# Swapping side chains on a minibinder for ribosomal protein uL18

Our target was the large ribosomal subunit protein uL18 from Protochlamydia amoebophila.

Target sequence: MINQANKTAKLRVKRAVRVRKHLRGTGLKPRLCVVKSNSHIQAQLIDDETGTTLGGTATFAKEYRNTEFCKKNKASARKLGEQIAEIAKSKNIKEVVFDRGPFKYHGILAELANAARAGGLQF

Starting minibinder, 90 residues: HDEDDDLSDEEKERIWRNFKDQIRSYIFYLNEGYPYKELEKILDEYYEKLKGKIIKLQKRVMDKFAKNYDKYKEEFKKDPEKFLLKLIDQ

This is the structural model for those sequences.
């Protein structure tokens, strides 16, 4: 009973916040969302209308294991930015909405973003 | 010490969205076509429990997934909901 009431109040607050304050991606102009941990970087293209990931790349992905790009550093960030641009190109995506999430702008996020722009993405 | 401690409620909601996006990408890597919406509904039920420690959890889950990637594909296939709950368990 108590959990039900809290869940309902939470859903109302979330709905209002999402309408007013968050970036939205579409299939034609998806959201480029970047996340990092202590050891890894991840990027994905999100269609918020369908709630799906259109494509993604990460330092833990199979193609980067056993390479110099399997770690959180600027070289890996550039490689992931290049790959996300190639993925977007393969899907006829030219523009994205960049979403840095809770992370302040740091060299890693900037390196990935700059590489994605150099690869042809507009944002 | 949690990085979330001084965040406003609005900032906490935004990082929750980002965490759910992170989980969505893991589901994508494990099974590209899996309908994430059912799992998202389950995740939202845990927001109040996890609120205040989301950034720390997000980082730990990412490294945990990276380390166990091949094993997790099999586990997810058996029971997606149980996998999700195990993944976010601290």
């Amino acid at each position: 009973m108590i959990n039900q009431a809290n869940k309902t109040a939470k859903l109302r607050v979330k709905r209002a916040v999402r309408v007013r304050k968050h970036l939205r991606g579409t299939g034609l102009k998806p959201r480029l969302c970047v996340v990092k941990s202590n050891s890894h970087i991840q990027a994905q293209l999100i269609d918020d209308e369908t709630g799906t990931t259109l494509g993604g790349t990460a330092t833990f992905a199979k193609e980067y294991r056993n390479t110099e790009f399997c770690k959180k550093n600027k070289a890996s960030a550039r490689k992931l930015g290049e790959q996300i641009a190639e993925i977007a190109k393969s899907k006829n995506i030219k523009e994205v909405v960049f979403d840095r999430g809770p992370f302040k702008y740091h060299g890693i996020l900037a390196e990935l973003a700059n590489a994605a722009r150099a690869g042809g993405l507009q944002f | 010490h949690d990085e979330d401690d001084d965040l406003s409620d609005e900032e906490k909601e935004r990082i929750w969205r980002n965490f759910k996006d992170q989980i969505r990408s893991y589901i994508f890597y494990l099974n590209e076509g899996y309908p994430y919406k059912e799992l998202e509904k389950i995740l939202d039920e845990y927001y109040e429990k996890l609120k205040g420690k989301i950034i720390k959890l997000q980082k730990r889950v990412m490294d945990k997934f990276a380390k166990n990637y091949d094993k997790y594909k099999e586990e997810f296939k058996k029971d997606p909901e149980k996998f999700l709950l195990k993944l976010i368990d601290q």

Every structure and binding effect described here was computed, not measured.

## 1. Leucine in place of Tyr36

The first mutant put leucine in place of Tyr36, in the binder's second helix, and the prediction was that this was probably a neutral change. The tyrosine had no lasting contact with the target, and leucine only grazed target Gly51, so there seemed little to gain or lose. The starting design remained the running best.

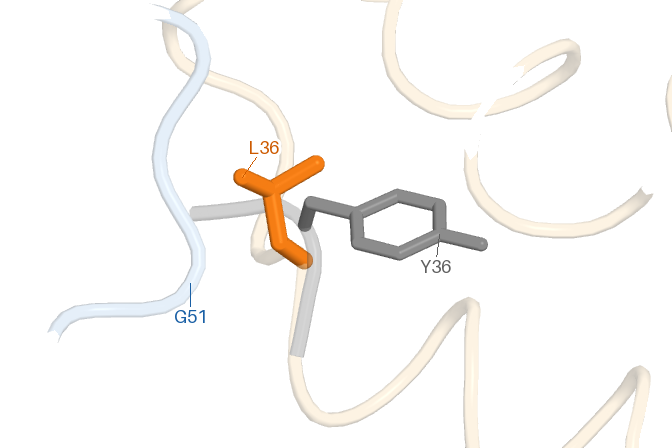
Leucine in place of binder Tyr36 near target Gly51, with the old side chain gray, the new one orange and the target's residues blue. Each close-up shows one of several predicted models, with close polar atoms joined by dashes; a bond that most other predictions lack is treated as absent in the text.

## 2. Phenylalanine in place of Tyr29

Phenylalanine in place of Tyr29, in the binder's first helix, was predicted to enhance affinity. The tyrosine had hydrogen-bonded to the backbone of target Thr57 and Ala58 and leaned on Phe60. Without the hydroxyl those bonds went, but the ring lay against all three residues and target Gly56 too. A buried hydroxyl has to repay the cost of shedding water, and this patch may simply have preferred a nonpolar ring. This mutant became the running best.

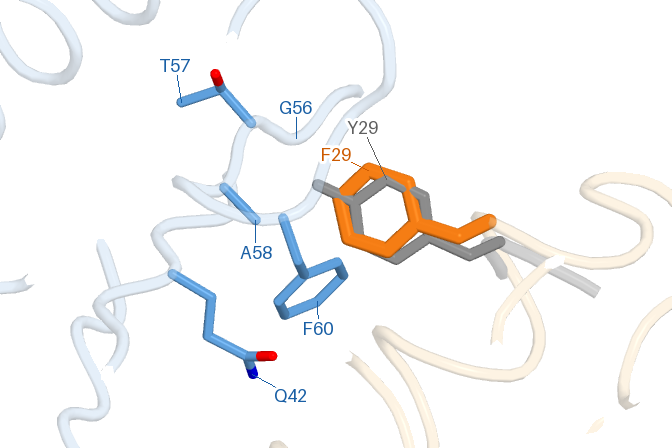
Phenylalanine in place of binder Tyr29, with target Gly56, Thr57, Ala58 and Phe60.

## 3. Glutamate in place of Asp63

From glutamate in place of Asp63, in the binder's third helix, no effect on affinity was expected. Aspartate had hydrogen-bonded to target Ser37. The longer glutamate kept that bond and reached further along the target loop, bonding to Ser39 and the backbone of Asn38 and Ser39. Perhaps the cost of ordering a more flexible side chain offset those additions. The swap was not kept.

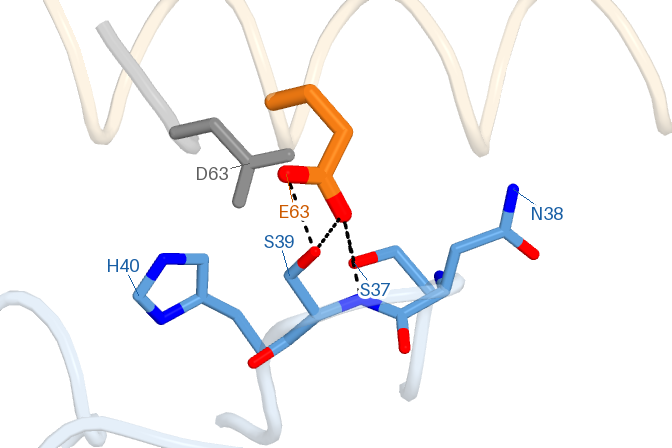
Glutamate in place of binder Asp63, with target Ser37, Asn38, Ser39 and His40.

## 4. Arginine in place of Met62

With arginine in place of Met62, in helix 3, the model suggested that the binder might well hold the target less avidly. Methionine had nestled among target Val35, Lys36, Ser37, His40 and Gln42, whereas arginine retained only Ser37. Nearby, binder Asp63 lost its bond to target Ser37, and binder Phe65 came away from target Phe60. A charged group was apparently a poor fit where a flexible, nonpolar chain had sat, and methionine stayed.

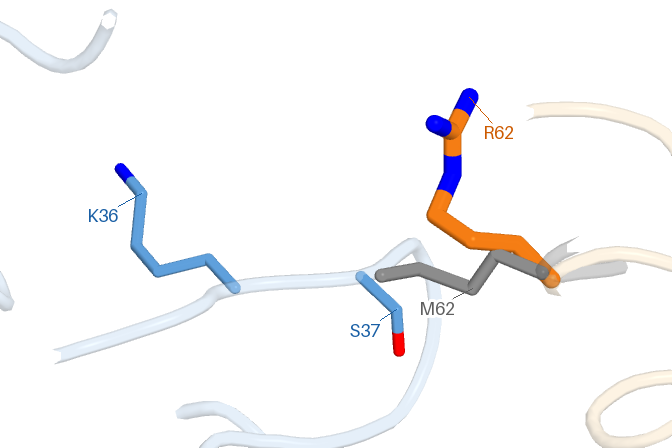
Arginine in place of binder Met62 near target Lys36 and Ser37, with the old binder laid onto the new pose.

## 5. Glycine in place of Ser25

For glycine in place of Ser25, in the binder's first helix, the computed verdict was improved binding. Both residues only brushed target Gln42 and Gln44, so their own contacts explained little. Around them, the backbone of binder Gln22 gained a hydrogen bond to target Gln42, while binder Arg24 and Met62 each gave up some packing. Glycine usually costs a helix stability, but here it may have let the helix settle against the target's strand. The swap joined Phe29 in the running best.

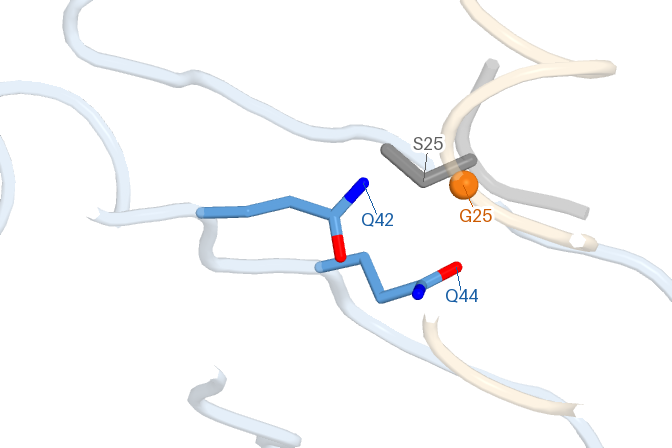
Glycine in place of binder Ser25, with target Gln42 and Gln44.

## 6. Valine in place of Asn18

Our calculations indicated that valine in place of Asn18, also in the binder's first helix, was neutral toward complex formation. Either side chain rested on target Pro102. Other contacts shifted: binder Asp6 gained a salt bridge to target Lys10, for instance, and binder Arg24 lost its hydrogen bond to the backbone of target Gly51. With no net advantage, asparagine was retained.

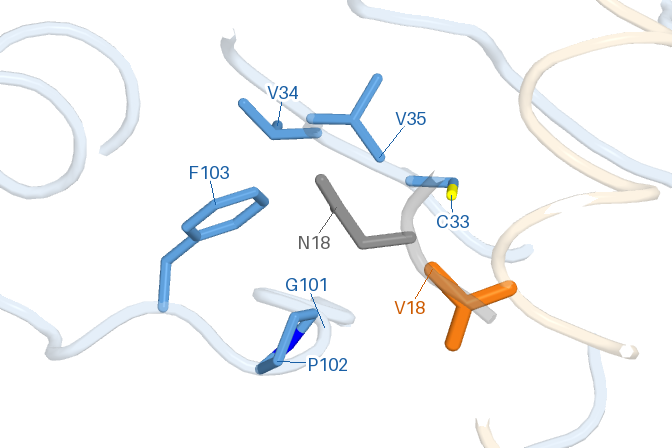
Valine in place of binder Asn18, with target Val34, Pro102, Phe103 and their neighbors.

## 7. Glycine in place of Phe28

Glycine in place of Phe28, in helix 1, probably made a far worse binder, according to the prediction. The ring had covered target Thr53, Gly55 and Gly56, and glycine held on to none of them. Binder Asp21 and Arg24 also lost their packing against target Cys33 and Ile46, respectively. Glycines leave a strand's surface open for a large side chain to lie on, and removing the ring presumably left that surface bare. The running best was unchanged.

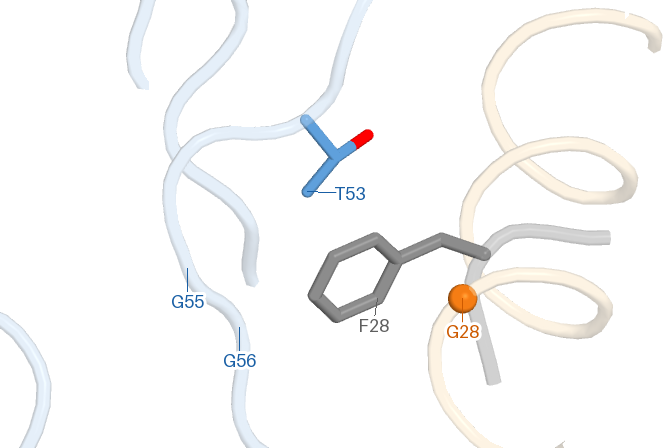
Glycine in place of binder Phe28, with target Thr53, Gly55 and Gly56.

## 8. Serine in place of Phe28

At the same binder position, serine in place of Phe28 was predicted to lower affinity. Serine scarcely reached target Thr53 and missed both glycines. Binder Phe29 also slipped off target Gly56, and the bond from binder Gln22 to target Gln42 disappeared. Some packing was gained elsewhere, but a small polar side chain seemed unable to stand in for the ring, so phenylalanine stayed.

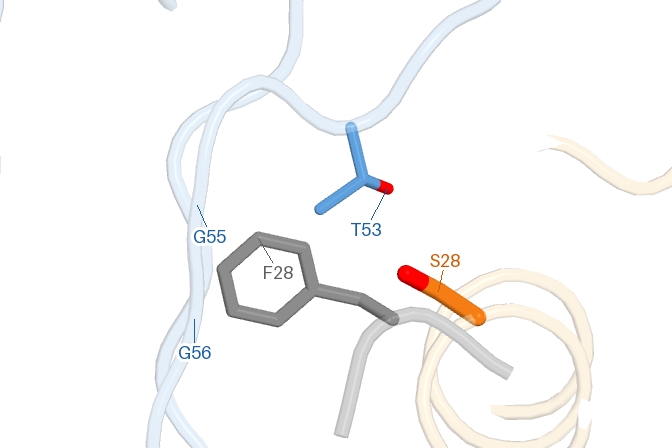
Serine in place of binder Phe28, with target Thr53, Gly55 and Gly56.

## 9. Tryptophan in place of Ala66

Next came tryptophan in place of Ala66, in the binder's third helix, and its expected effect on affinity was detrimental. For all its size, tryptophan found only the partners that alanine already had, target His40 and Phe60. Meanwhile the backbone of binder Gln22 lost its bond to target Gln42. One reading was that the extra bulk nudged the binder out of its seat. The swap was dropped.

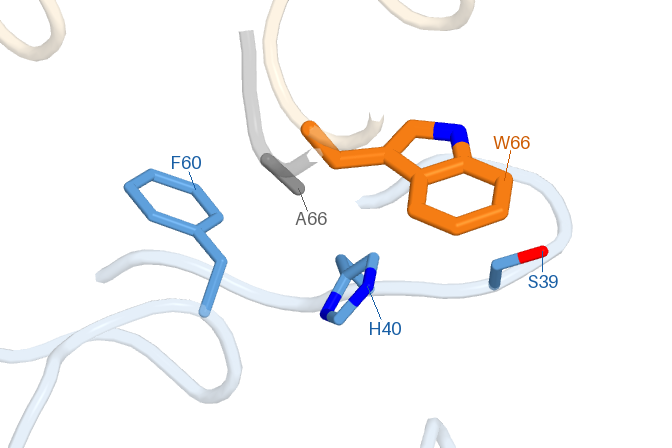
Tryptophan in place of binder Ala66, with target Ser39, His40 and Phe60.

## 10. Arginine in place of Glu10

With arginine in place of Glu10, early in helix 1, the model suggested that the binder might well bind just as before. Glutamate had no regular partner on the target. Arginine packed against target Arg20, but that brought two positive charges together, and the effects may have cancelled. The running best kept its glutamate.

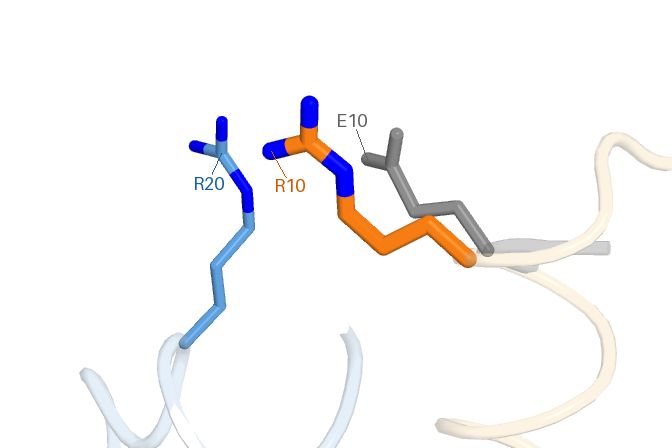
Arginine in place of binder Glu10 near target Arg20, with the old binder laid onto the new pose.

## 11. Isoleucine in place of Tyr26

For isoleucine in place of Tyr26, in the binder's first helix, the modelled verdict was that binding improved. The local contacts did not tell us why: tyrosine had packed against target Phe60, while isoleucine merely skimmed target Gln42.

Further away, binder Asn18 gained a hydrogen bond to the backbone of target Val34 and packing against Phe103, and binder Arg17 settled onto target Arg31. The salt bridge from binder Asp70 to target Arg65 was lost. The smaller side chain may have allowed helix 1 as a whole to sit better. This mutant, carrying Gly25 and Phe29 as well, became the running best.

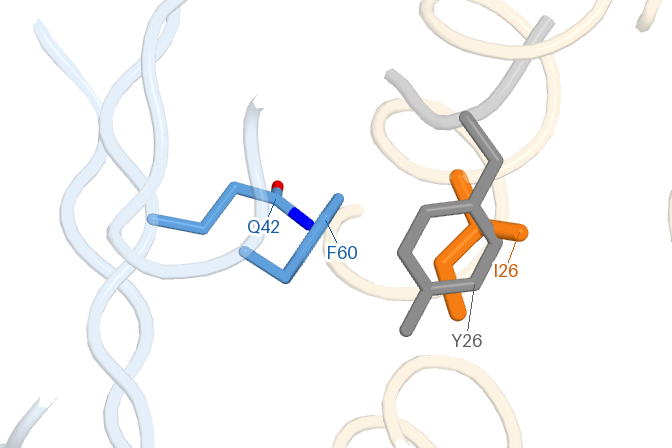
Isoleucine in place of binder Tyr26, with target Gln42 and Phe60.

## 12. Glutamate in place of Asp63, on a new background

Glutamate in place of binder Asp63 came up again, and our calculations indicated that it disfavored complex formation. By now aspartate itself bonded to both target Ser37 and Ser39. Glutamate kept those bonds and added one to the backbone of target Asn38, but binder Lys59 lost its packing on that residue, and binder Asn18 lost its bond to target Val34. A swap that had been neutral earlier may have become too long once the shorter acid fitted the loop. Aspartate stayed.

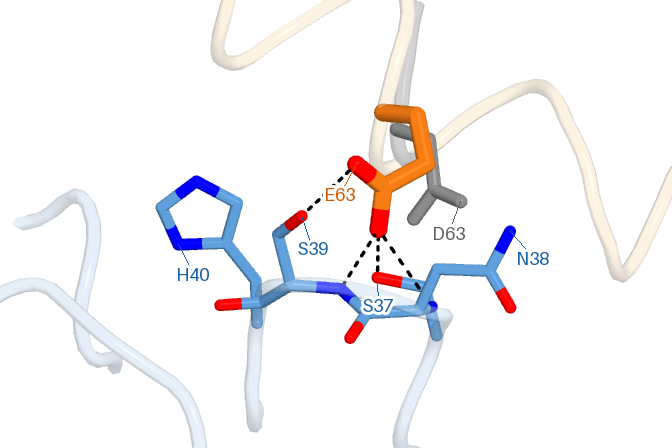
Glutamate in place of binder Asp63 near target Ser37 through His40, with the old binder laid onto the new pose.

## 13. Glutamine in place of Phe28

Glutamine in place of binder Phe28 was, by prediction, probably a neutral change. It gave up the ring's contact with target Gly55 but still packed against Thr53. Set beside glycine and serine, which were tried on an earlier background, this suggested that reaching that threonine mattered more than being aromatic. The swap was not carried forward.

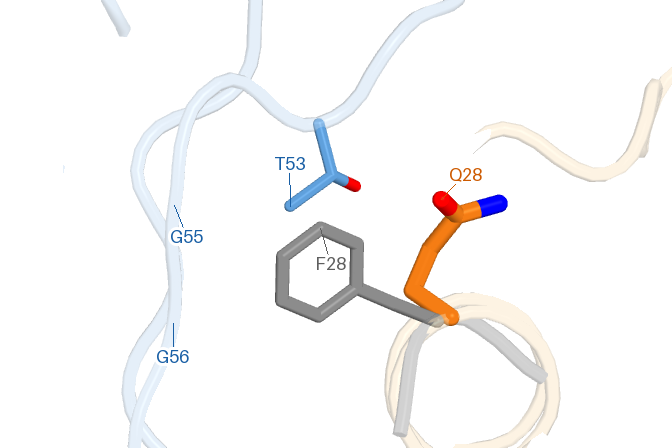
Glutamine in place of binder Phe28, with target Thr53, Gly55 and Gly56.

## 14. Glutamine in place of Glu48

Glutamine in place of Glu48, in the binder's second helix, was predicted to preserve affinity. Removing the charge broke a salt bridge with target Arg15, and glutamine found no stable partner. Salt bridges that compete with water often contribute little, which may have been the case here. The running best stood.

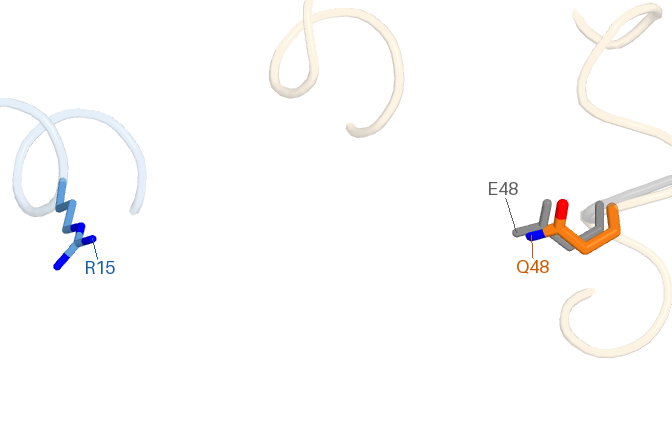
Glutamine in place of binder Glu48, with target Arg15.

## 15. Valine in place of Ile15

From valine in place of Ile15, in the binder's first helix, no change in affinity was expected. Both branched, nonpolar side chains sat against target Pro102, so the extra carbon seemed dispensable. Binder Asn18 lost its bond to target Val34 without evident cost, a reason not to lean too hard on that bond as an explanation. Isoleucine was retained.

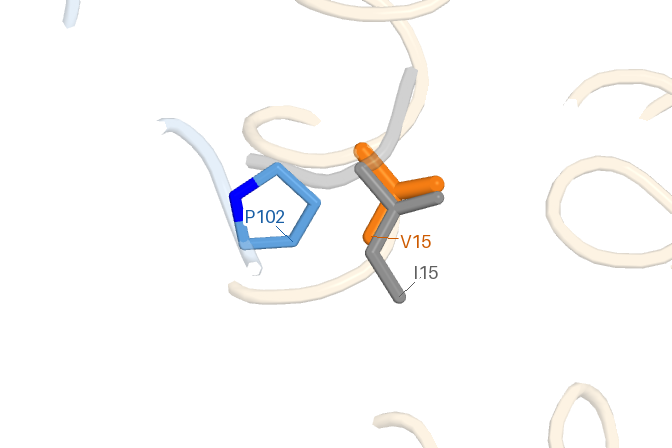
Valine in place of binder Ile15, with target Pro102.

## 16. Leucine in place of Phe65

With leucine in place of Phe65, in helix 3, the prediction was that the binder might well hold the target as it had before. Leucine took over the ring's packing against target Phe60, and binder Tyr69 joined in on the same residue. Nonpolar contact appeared sufficient at this position, with or without a ring. The running best did not change.

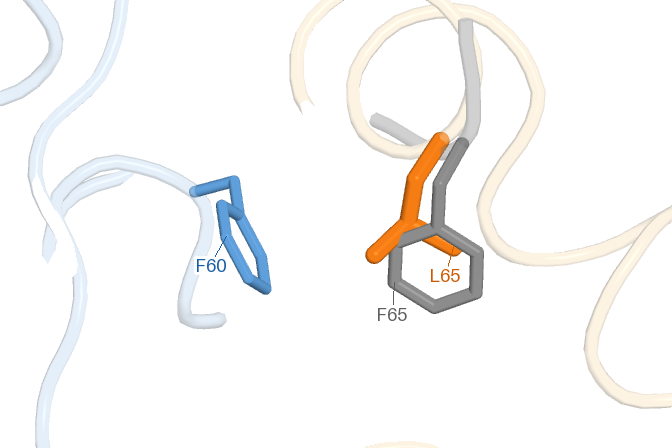
Leucine in place of binder Phe65 near target Phe60, with the old binder laid onto the new pose.

## 17. Histidine in place of Asp63

For histidine in place of binder Asp63, the computed verdict was that binding worsened. Aspartate's hydrogen bonds to target Ser37 and Ser39 vanished, and the ring made only glancing contact with Ser39 and His40. The bond from binder Asn18 to target Val34 went too. A compact carboxylate is a good acceptor for serine hydroxyls and backbone amides, and the bulkier imidazole apparently could not reproduce that arrangement. The swap was set aside.

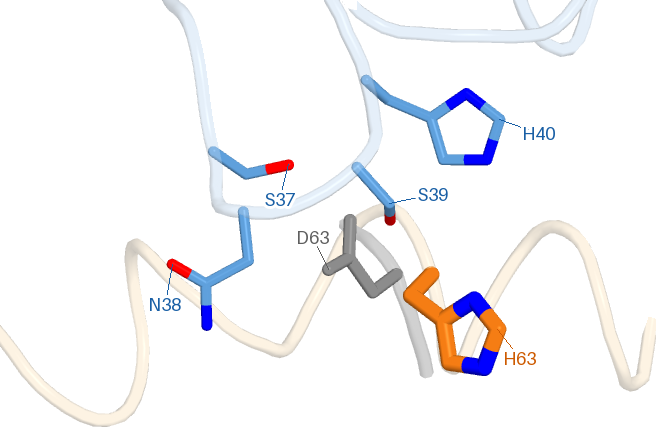
Histidine in place of binder Asp63, with target Ser37, Asn38, Ser39 and His40.

## 18. Glutamine in place of Asp63

Our calculations indicated that glutamine in place of binder Asp63 disfavored complex formation. Glutamine made no persistent contact with the serine loop, and binder Asn18 and Gln58 both lost touch with target Phe103. The salt bridge from binder Asp70 to target Arg65 returned, but did not make up the difference. Since the similarly sized glutamate had held the loop, negative charge seemed to matter for those hydrogen bonds. Aspartate stayed again.

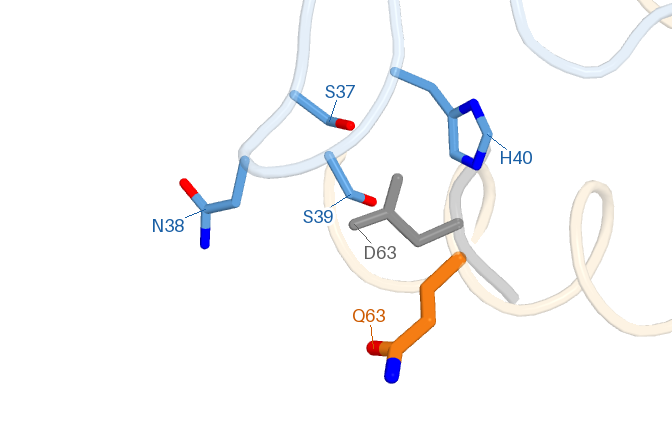
Glutamine in place of binder Asp63, with target Ser37, Asn38, Ser39 and His40.

## 19. Glutamate in place of Tyr69

Glutamate in place of Tyr69, in the binder's third helix, was modelled as probably a neutral change. Tyrosine had lain against target Arg65, and glutamate formed a salt bridge with it instead. The two ways of engaging an arginine seemed about equally useful, and the swap was not kept.

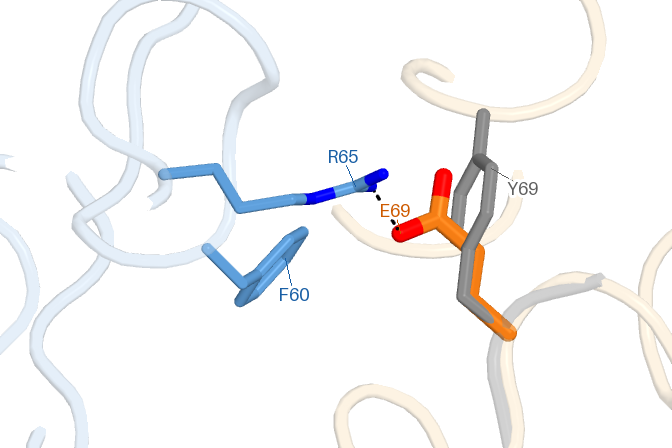
Glutamate in place of binder Tyr69 near target Phe60 and Arg65, with the old binder laid onto the new pose.

## The overall best, and what this target wanted

The best design carried glycine in place of Ser25, isoleucine in place of Tyr26 and phenylalanine in place of Tyr29. Its predicted binding was far better than that of the start, and its interface was modelled with confidence.

Final sequence: HDEDDDLSDEEKERIWRNFKDQIRGIIFFLNEGYPYKELEKILDEYYEKLKGKIIKLQKRVMDKFAKNYDKYKEEFKKDPEKFLLKLIDQ

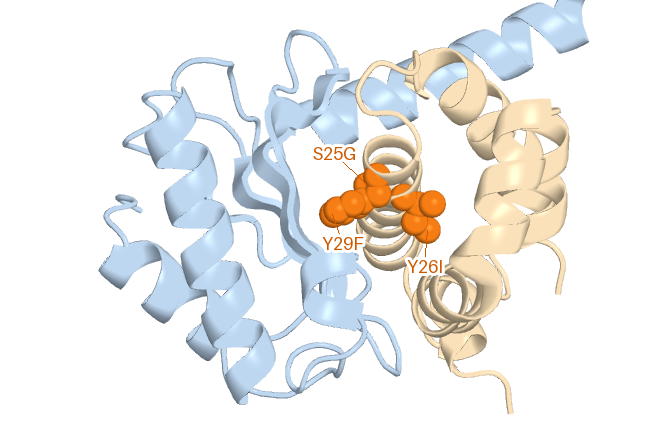
The whole final complex, with the target pale blue, the binder pale orange and the side chains that differ from the start as orange spheres.

So what did the predictions favor? Along the binder's first helix, they favored a close fit to the target's strands: glycine at 25, isoleucine over tyrosine at 26, and a ring without a hydroxyl at 29, lying across target Gly56, Thr57, Ala58 and Phe60. Binder position 28 needed enough length to pack against target Thr53, which phenylalanine and glutamine both supplied.

Along the binder's third helix, they favored methionine at 62, against the target stretch from Val35 to Gln42, and aspartate at 63, bonded to target Ser37 and Ser39. Facing target Phe60, either phenylalanine or leucine served at binder position 65, with a small alanine at 66. Binder Arg17 and Asp21 made salt bridges with target Asp48 and Arg31 in both the starting and final designs, but were never swapped, so their worth remained untested.

The swaps tried at binder positions 10, 15, 18, 36, 48 and 69 made little predicted difference. What the predictions advised against was a very small residue at 28, arginine at 62, the bulk of tryptophan at 66 and, at 63, losing the charge or lengthening the acid once it fitted the loop.